The target is a GNAT-domain acetyltransferase protein from Fictibacillus.

Target sequence: MRKCSVNEMTIRRPAKTDQEELNELFIAVIKHTFKKEGLSHMTEEMEEEIEQKKQFLETDLVSNGIAHYFLIAVDADKNKIIGTIACGPANELILSGTNGVLKDCLEIGTVFVHPAYQKQGVGSALLSHLIRDMREKGIIRYCLDSGYKQAQNVWRNKLGEPSYFMEDYWGEGNHHMIWTKTI

Starting minibinder sequence: MPERVEFKTDEERIEFFRREYARLRRLYIAGDDLEAYRRHRRRVRAYYEQQGLRYSLGFFALLL

Predicted complex (target, then binder):
């Protein structure tokens, strides 16, 4: 895989003029992830994931970050969007898996890094900036979940062991994990 | 399109989606009828949209 180095990265809120490039990033990351997970045949599911992320972004832009909140990472030298992170209401699988304990908790998601820019601290920088913004808004905790092994490894390394472990939820050896953290 | 559902409490909504996700999970694990899985996935999405919610099927959610 060809890797791009980032020399200068900025993190900022998206604007409407970023929307087309962000939609292209969602497509690139989601297709790459489905291929890496052996799920390329799940084409309808892939398109649903892409459409959902487009809708989250639209919700942010229309509500000026109130109903859904994105940050984006930009390679300043190339003027290229290379990553995203977002927060919004917790999804229904999280609520179902926690019996509603997290109903007022914000979920962090859409943590995408362009495949050519991965493993250079982009995701960590986005997370740090989002947590700072949440703290400034008086938000005191967040949650997130994953059913993908690669993402589970990333989150275990960043956050420690999951707060909720749904063993074999997706079949033998395929768990669902939910993290909660105090800010 | 599935029939509209209404919930009096958050607890009713959460239990409803727990059952819908449990059905979706069983179809996924069985793995022998992709169209049945897709049909139920679309049904879950439609219920979610009826409620004005953004649904996420955590198994296919993308994280890095």
């Amino acid at each position: 895989m060809r890797k791009c180095s980032v020399n200068e990265m900025t993190i900022r809120r998206p604007a409407k003029t970023d929307q087309e490039e962000l939609n292209e990033l969602f497509i690139a990351v989601i297709k790459h992830t489905f291929k890496k997970e052996g799920l390329s045949h799940m084409t309808e599911e892939m398109e649903e994931e892409i459409e959902q992320k487009k809708q989250f972004l639209e919700t942010d832009l229309v509500s000026n970050g109130i109903a859904h909140y994105f940050l984006i990472a930009v390679d300043a030298d190339k003027n290229k969007i290379i990553g995203t992170i977002a927060c919004g209401p917790a999804n229904e699988l999280i609520l179902s898996g926690t019996n509603g304990v997290l109903k007022d908790c914000l979920e962090i998601g859409t943590v995408f890094v362009h495949p050519a820019y991965q493993k250079q601290g982009v995701g960590s920088a986005l997370l740090s900036h989002l947590i700072r913004d949440m703290r400034e808004k008086g938000i005191i905790r967040y949650c997130l979940d994953s059913g993908y092994k690669q993402a589970q490894n990333v989150w275990r390394n960043k956050l420690g062991e999951p707060s909720y472990f749904m063993e074999d939820y997706w079949g033998e050896g395929n768990h669902h994990m939910i993290w909660t953290k105090t800010i | 399109m599935p029939e509209r559902v209404e919930f009096k409490t958050d607890e009713e909504r959460i239990e409803f989606f727990r059952r819908e996700y449990a059905r979706l999970r069983r179809l996924y694990i069985a793995g022998d009828d992709l169209e049945a899985y897709r049909r139920h996935r679309r049904r879950v999405r439609a219920y979610y949209e009826q409620q004005g919610l953004r649904y996420s099927l955590g198994f296919f959610a993308l994280l890095l």

All structures and binding effects described here come from computation, not from measurement.

The first mutant of the starting design is F59P + L62G. In the binder's C-terminal loop, F59 rests against target W170, while L62 only grazes target V111 and Y148. Predicted affinity increases, and this mutant becomes the reference, the design on which further substitutions are made and judged. P59 keeps W170 and adds target G147, and the G62 backbone hydrogen-bonds to Y148. Proline may restrain the loop while glycine lets it turn closer to the target, although their contributions cannot be separated.

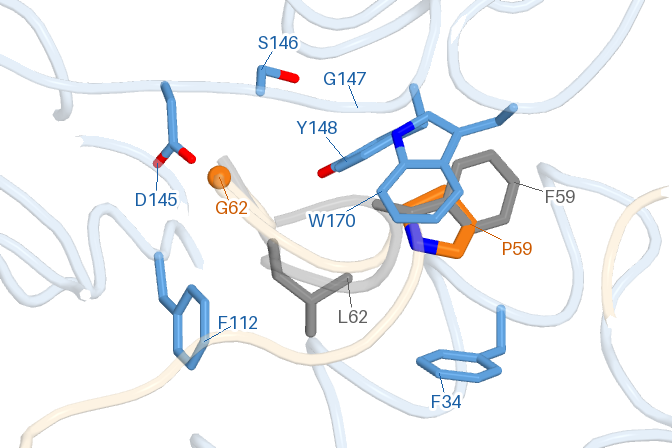
F59P + L62G near target G147, Y148 and W170, with old side chains in gray, new ones in orange and target residues in blue. In every panel, a dashed line is a polar contact in that particular model; the discussion ignores those that don't recur across predictions.

R54Y + G62H alters the same loop. Binder R54 touches target F56 and N91, hydrogen-bonds to the backbone of G88 and P89, and pairs with E107; binder G62 bonds to target Y148. Predicted affinity is essentially unchanged, and the reference stays. H62 hydrogen-bonds to target E107 and D145, but the arginine's side-chain bonds and the Y148 bond disappear, so gains and losses may cancel.

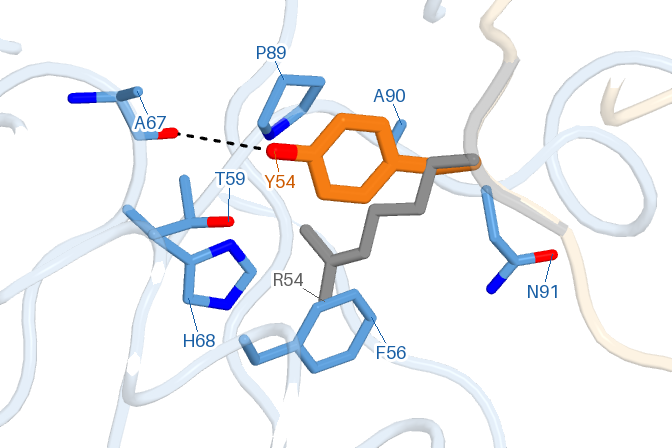
R54Y beside target F56, P89 and N91.

G58W puts a large ring on a loop glycine that lies just within reach of target W170. The mutant is expected to be a weaker binder and is dropped. W58 settles against W170, but binder A61 and G62 lose their backbone bonds to target G147 and Y148. The added bulk, or the loss of glycine's flexibility, probably distorts the loop.

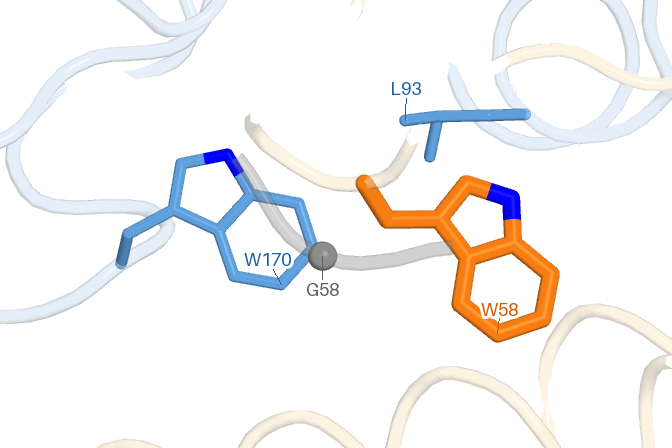
G58W with target L93 and W170.

In helix 1, Y28F removes the hydroxyl from a ring that contacts target M42 and W170. Predicted affinity decreases, so Y28 stays. Phenylalanine keeps both partners, leaving the result unexplained locally, though binder G62 and L63 lose contacts elsewhere.

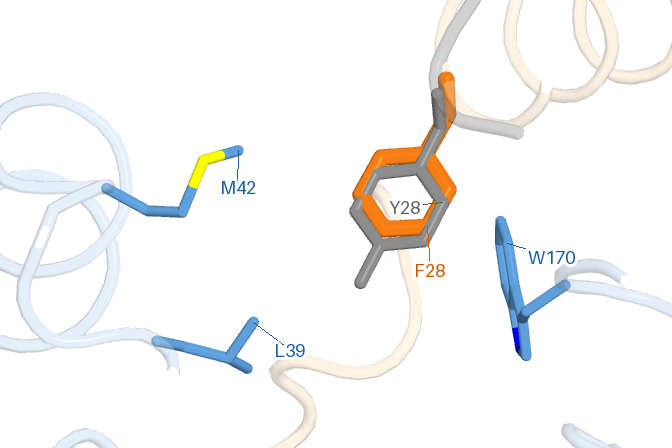
Y28F next to target L39, M42 and W170.

Y48K replaces a helix 2 tyrosine that lies against target E92. Binding is predicted to weaken, and the substitution is set aside. Lysine still touches E92 but forms no salt bridge, and binder Y21 and R25 lose contact with target W170. Despite the nearby acid, this position may be better served by hydrophobic packing than by charge.

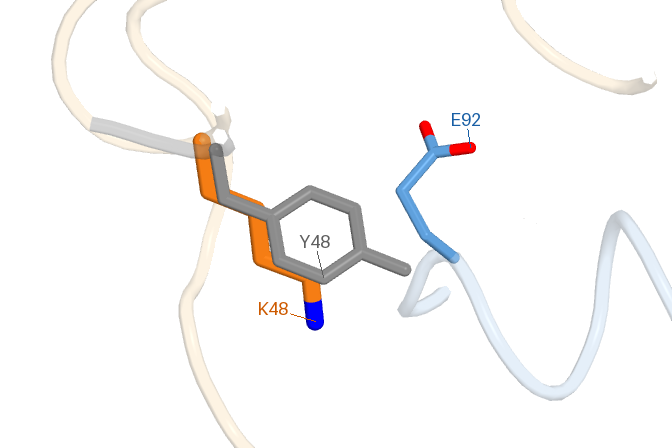
Y48K beside target E92.

D10Q + L53K changes a helix 1 aspartate paired with target K103 and a loop leucine touching target E92. There is no appreciable shift in predicted affinity, and neither substitution is kept. Q10 has only marginal contact with K103, and K53 meets E92 without a salt bridge. The D10 charge pair seems to contribute little, unless the lysine compensates for its loss.

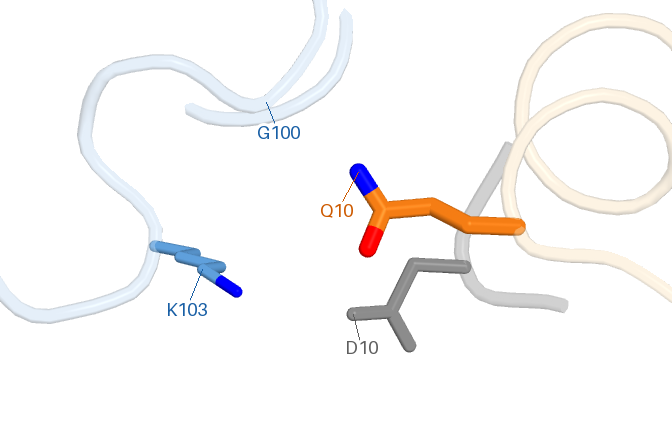
D10Q near target G100 and K103.

P59W exchanges the loop proline, which contacts target G147 and W170, for tryptophan. Predicted affinity decreases, and proline is retained. W59 reaches target L39 and holds W170 but gives up G147. Together with the earlier replacement of phenylalanine, this suggests that a compact, rigid residue suits the position better than an aromatic one.

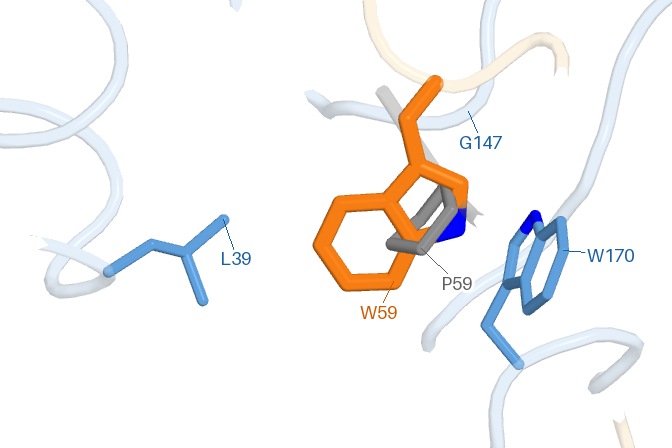
P59W among target L39, G147 and W170.

I14Y enlarges a helix 1 residue that only skims target L95, S96, N99 and G100. This mutant is expected to be a stronger binder and becomes the reference. Y14 makes firm contact with that whole patch, and binder R13 and R18 gain packing against target E92 and S96, although R18 loses its hydrogen bond to N99. The longer aromatic side chain probably fills space that isoleucine leaves open.

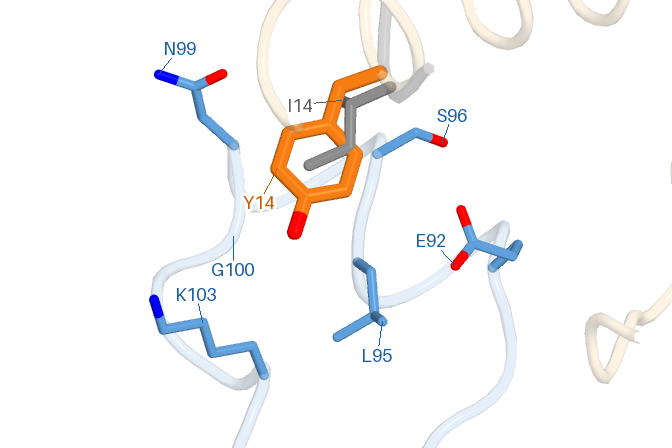
I14Y facing target L95, S96, N99 and G100.

In R38E + L53F, the helix 2 arginine being replaced lies across target E44 and E45, forming a salt bridge with the latter, and the loop leucine touches target E92. Predicted affinity decreases, so the pair is discarded. E38 puts a negative charge beside both acids, while F53 largely withdraws from E92. Repulsion is a likely cause, but the loop substitution may share responsibility.

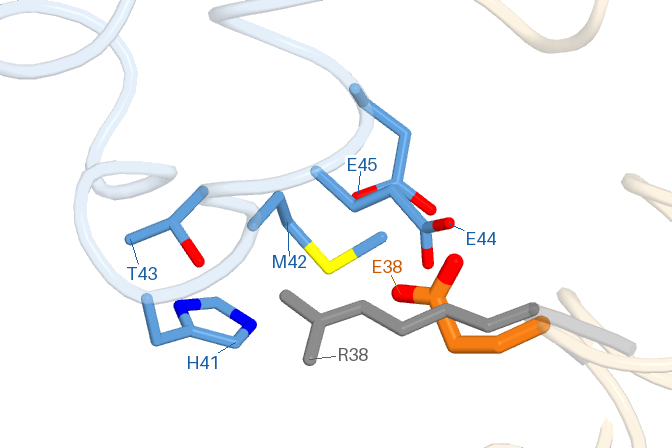
R38E alongside target M42, E44 and E45.

R25M substitutes a neutral side chain for a helix 1 arginine lying against target Y169 and W170. The decrease in predicted affinity is large, and R25 stays. Methionine keeps only W170, and neighboring binder Y28 loses its own contact with that tryptophan. Arginine's long reach and flat, charged tip plausibly suit these aromatic rings and help organize the surrounding packing.

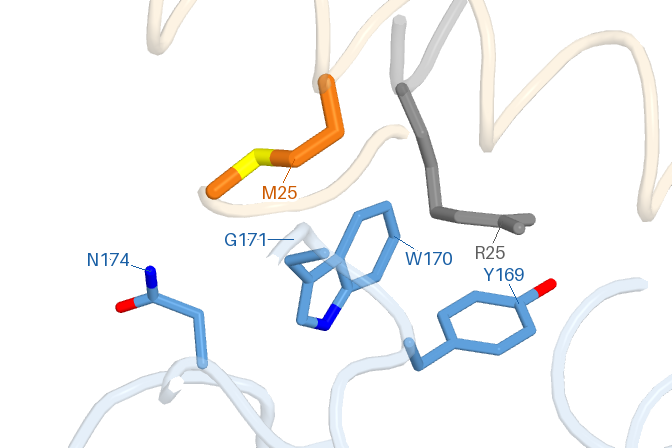
R25M near target Y169, W170 and G171.

Y48L + R54S shortens side chains in helix 2 and the loop. Y48 contacts target E92, while R54 now touches target F56, H68, P89 and N91 and shares a backbone bond with E92. Predicted affinity increases, and both substitutions enter the reference. L48 preserves the E92 contact, S54 hydrogen-bonds to the P89 backbone, and binder R18 and Y21 gain hydrogen bonds to target N99 and L93, respectively. Smaller residues may let helix 1 seat more closely, although neither substitution can be credited alone.

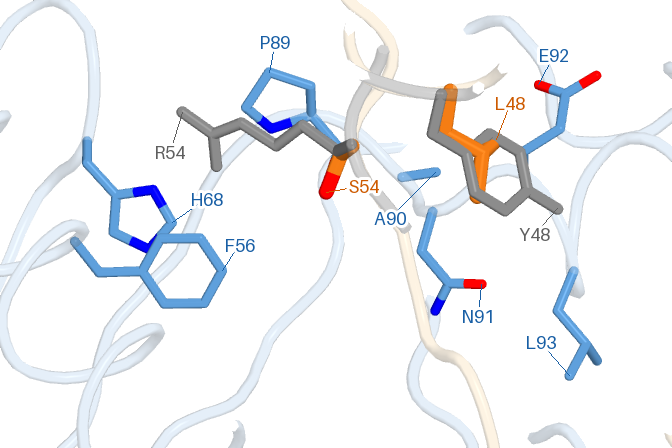
Y48L + R54S around target P89, N91 and E92.

R13M + I29R acts at opposite ends of helix 1, where R13 forms a salt bridge with target E92 and I29 leans on target W170 and G171. A weaker binder is expected, and the reference stands. R29 retains the isoleucine's partners, but M13 scarcely reaches E92, and binder S54 loses its hold on target P89. The missing salt bridge is a plausible cause, though it is not tested separately.

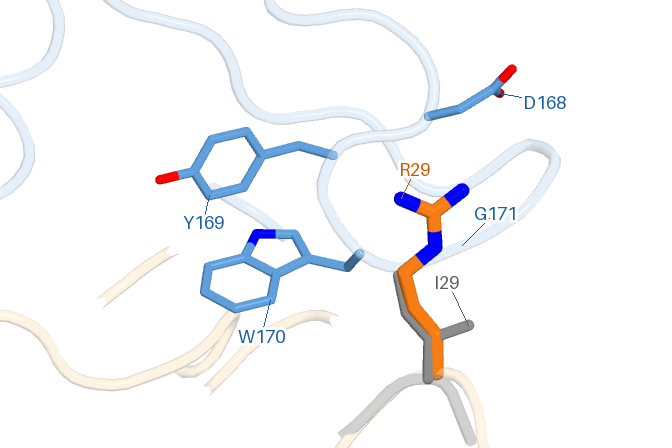
I29R beside target Y169, W170 and G171.

L34Y + G62N involves lightly engaged positions: L34 in helix 2 has no consistent partner, and loop G62 now only brushes target D145, S146 and A151. Predicted affinity stays about level, and the pair is not adopted. Y34 contacts target M42 and hydrogen-bonds to E45, while N62 bonds to D145. These gains may be offset by the loss of the binder R41 salt bridge to target E49 and the binder A61 backbone bond to target G147.

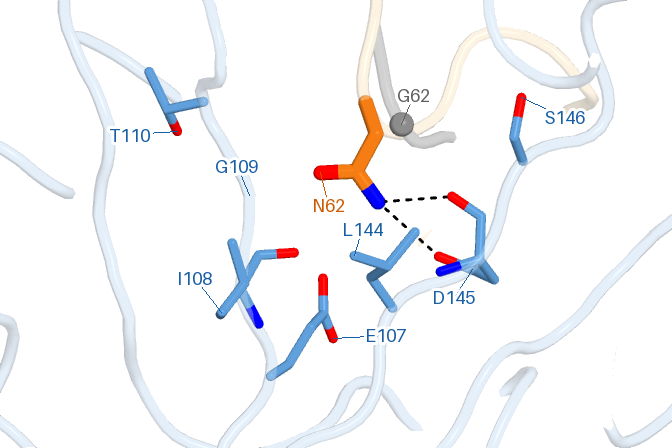
G62N near target E107, D145 and S146.

R42V + L63F replaces a helix 2 arginine paired with target E44 and a loop leucine touching target T33 and Y148. The mutant is expected to bind about as well as the reference, which is kept. V42 makes no lasting contact, whereas F63 additionally reaches target I30, F34, E49 and F112. Broader packing in this largely hydrophobic pocket may balance the lost salt bridge, or both effects may be small.

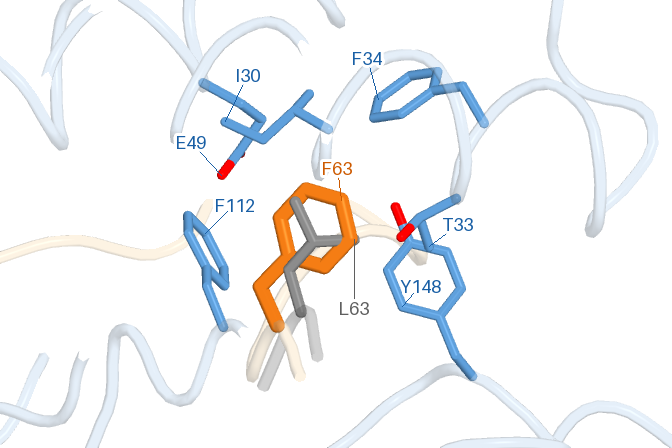
L63F among target I30, T33, F34, F112 and Y148.

R18E + R45Y changes an arginine in each helix. R18 hydrogen-bonds to target N99 and the S96 backbone, and R45 forms a salt bridge with target E48. Predicted affinity decreases, and both arginines remain. E18 still finds hydrogen bonds, to target S96 and G97, and Y45 still touches E48, but the charge pair is gone, as is that between binder R41 and target E49. Reduced positive charge against an acidic surface may explain the combined effect.

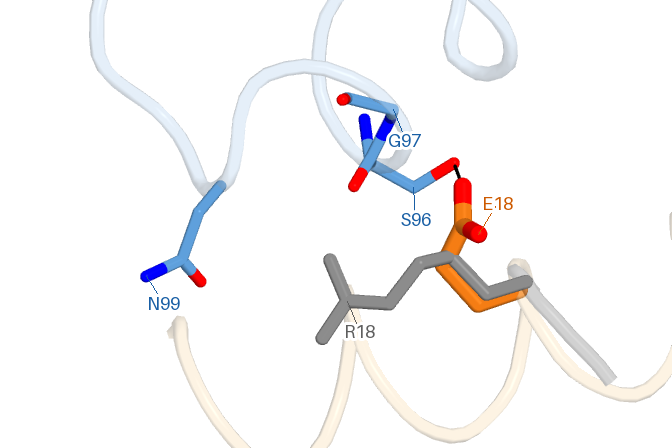
R18E with target S96, G97 and N99.

R41Y replaces a helix 2 arginine that rests on target E45 and bridges to E48 and E49. The result is lower predicted affinity, so the substitution is not carried forward. Tyrosine merely touches E48. As a single substitution, it gives more direct support to the idea that this acidic patch favors a positive partner.

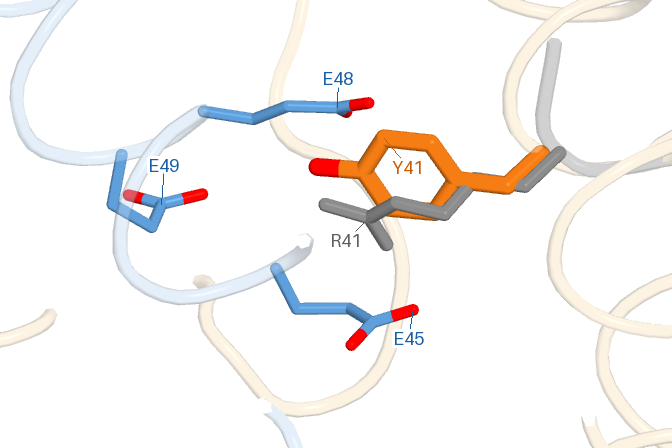
R41Y opposite target E45, E48 and E49.

R39A trims another helix 2 arginine, one with no persistent target contact. Predicted affinity hardly moves, and the reference is unchanged. Alanine likewise has no partner, which suggests that the placement of a positive charge matters more than its mere presence on the helix.

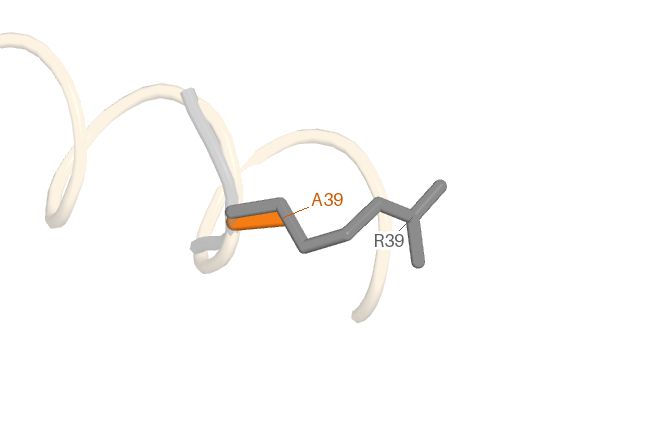
R39A, with no target residue close enough to be drawn.

S54A removes the hydroxyl from the loop serine, which hydrogen-bonds to the backbone of target P89 and touches P89 and N91. Expected binding strength is about the same, and serine is kept. Alanine loses that bond but preserves the packing and the backbone bond to target E92. The hydroxyl therefore appears dispensable, and any benefit of serine may come from its small size.

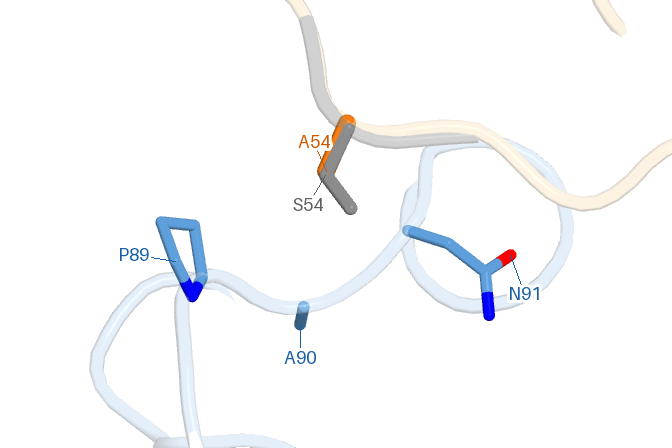
S54A beside target P89, A90 and N91.

The best design overall carries I14Y + Y48L + R54S + F59P + L62G. It is expected to be a much stronger binder than the starting design, and its interface is modelled with confidence.

Final sequence: MPERVEFKTDEERYEFFRREYARLRRLYIAGDDLEAYRRHRRRVRAYLEQQGLSYSLGPFAGLL

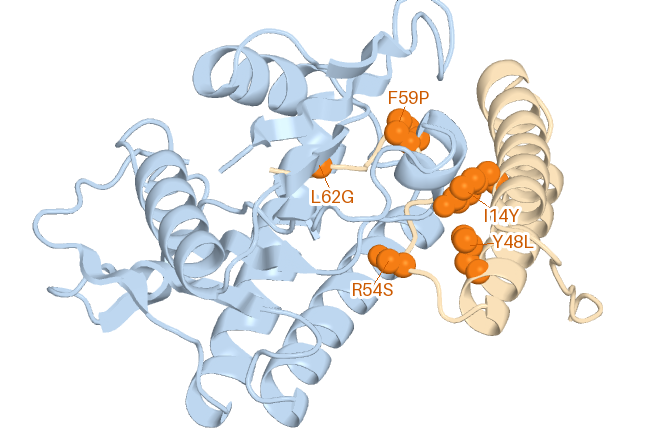
The final complex, with the target in pale blue, the binder in pale orange and side chains that differ from the start as orange spheres.

For this target, the predictions favor a binder that combines aromatic packing, well-placed positive charge and a closely fitting loop. Helix 1 does best with arginine at 25 against target Y169 and W170, tyrosine at 28 against target M42 and W170, and a large ring at 14 over target L95, S96, N99 and G100. Helix 2 should offer arginines to target E44, E45, E48 and E49, most clearly at binder position 41. Support for arginine at 38 and 45, and at 13 and 18 in helix 1, comes only from paired substitutions.

The favored binder also has a hydrophobic residue such as leucine at 48, a small one at 54, glycine at 58 and 62, and proline at 59, with the loop backbone bonding to target G147 and Y148. The predictions argue against tryptophan at 58 or 59, lysine at 48, methionine at 25, phenylalanine at 28 and, probably, negative charge facing the target's glutamates. Extra contacts bring no assured gain in predicted affinity when existing salt bridges or backbone bonds are lost along the way.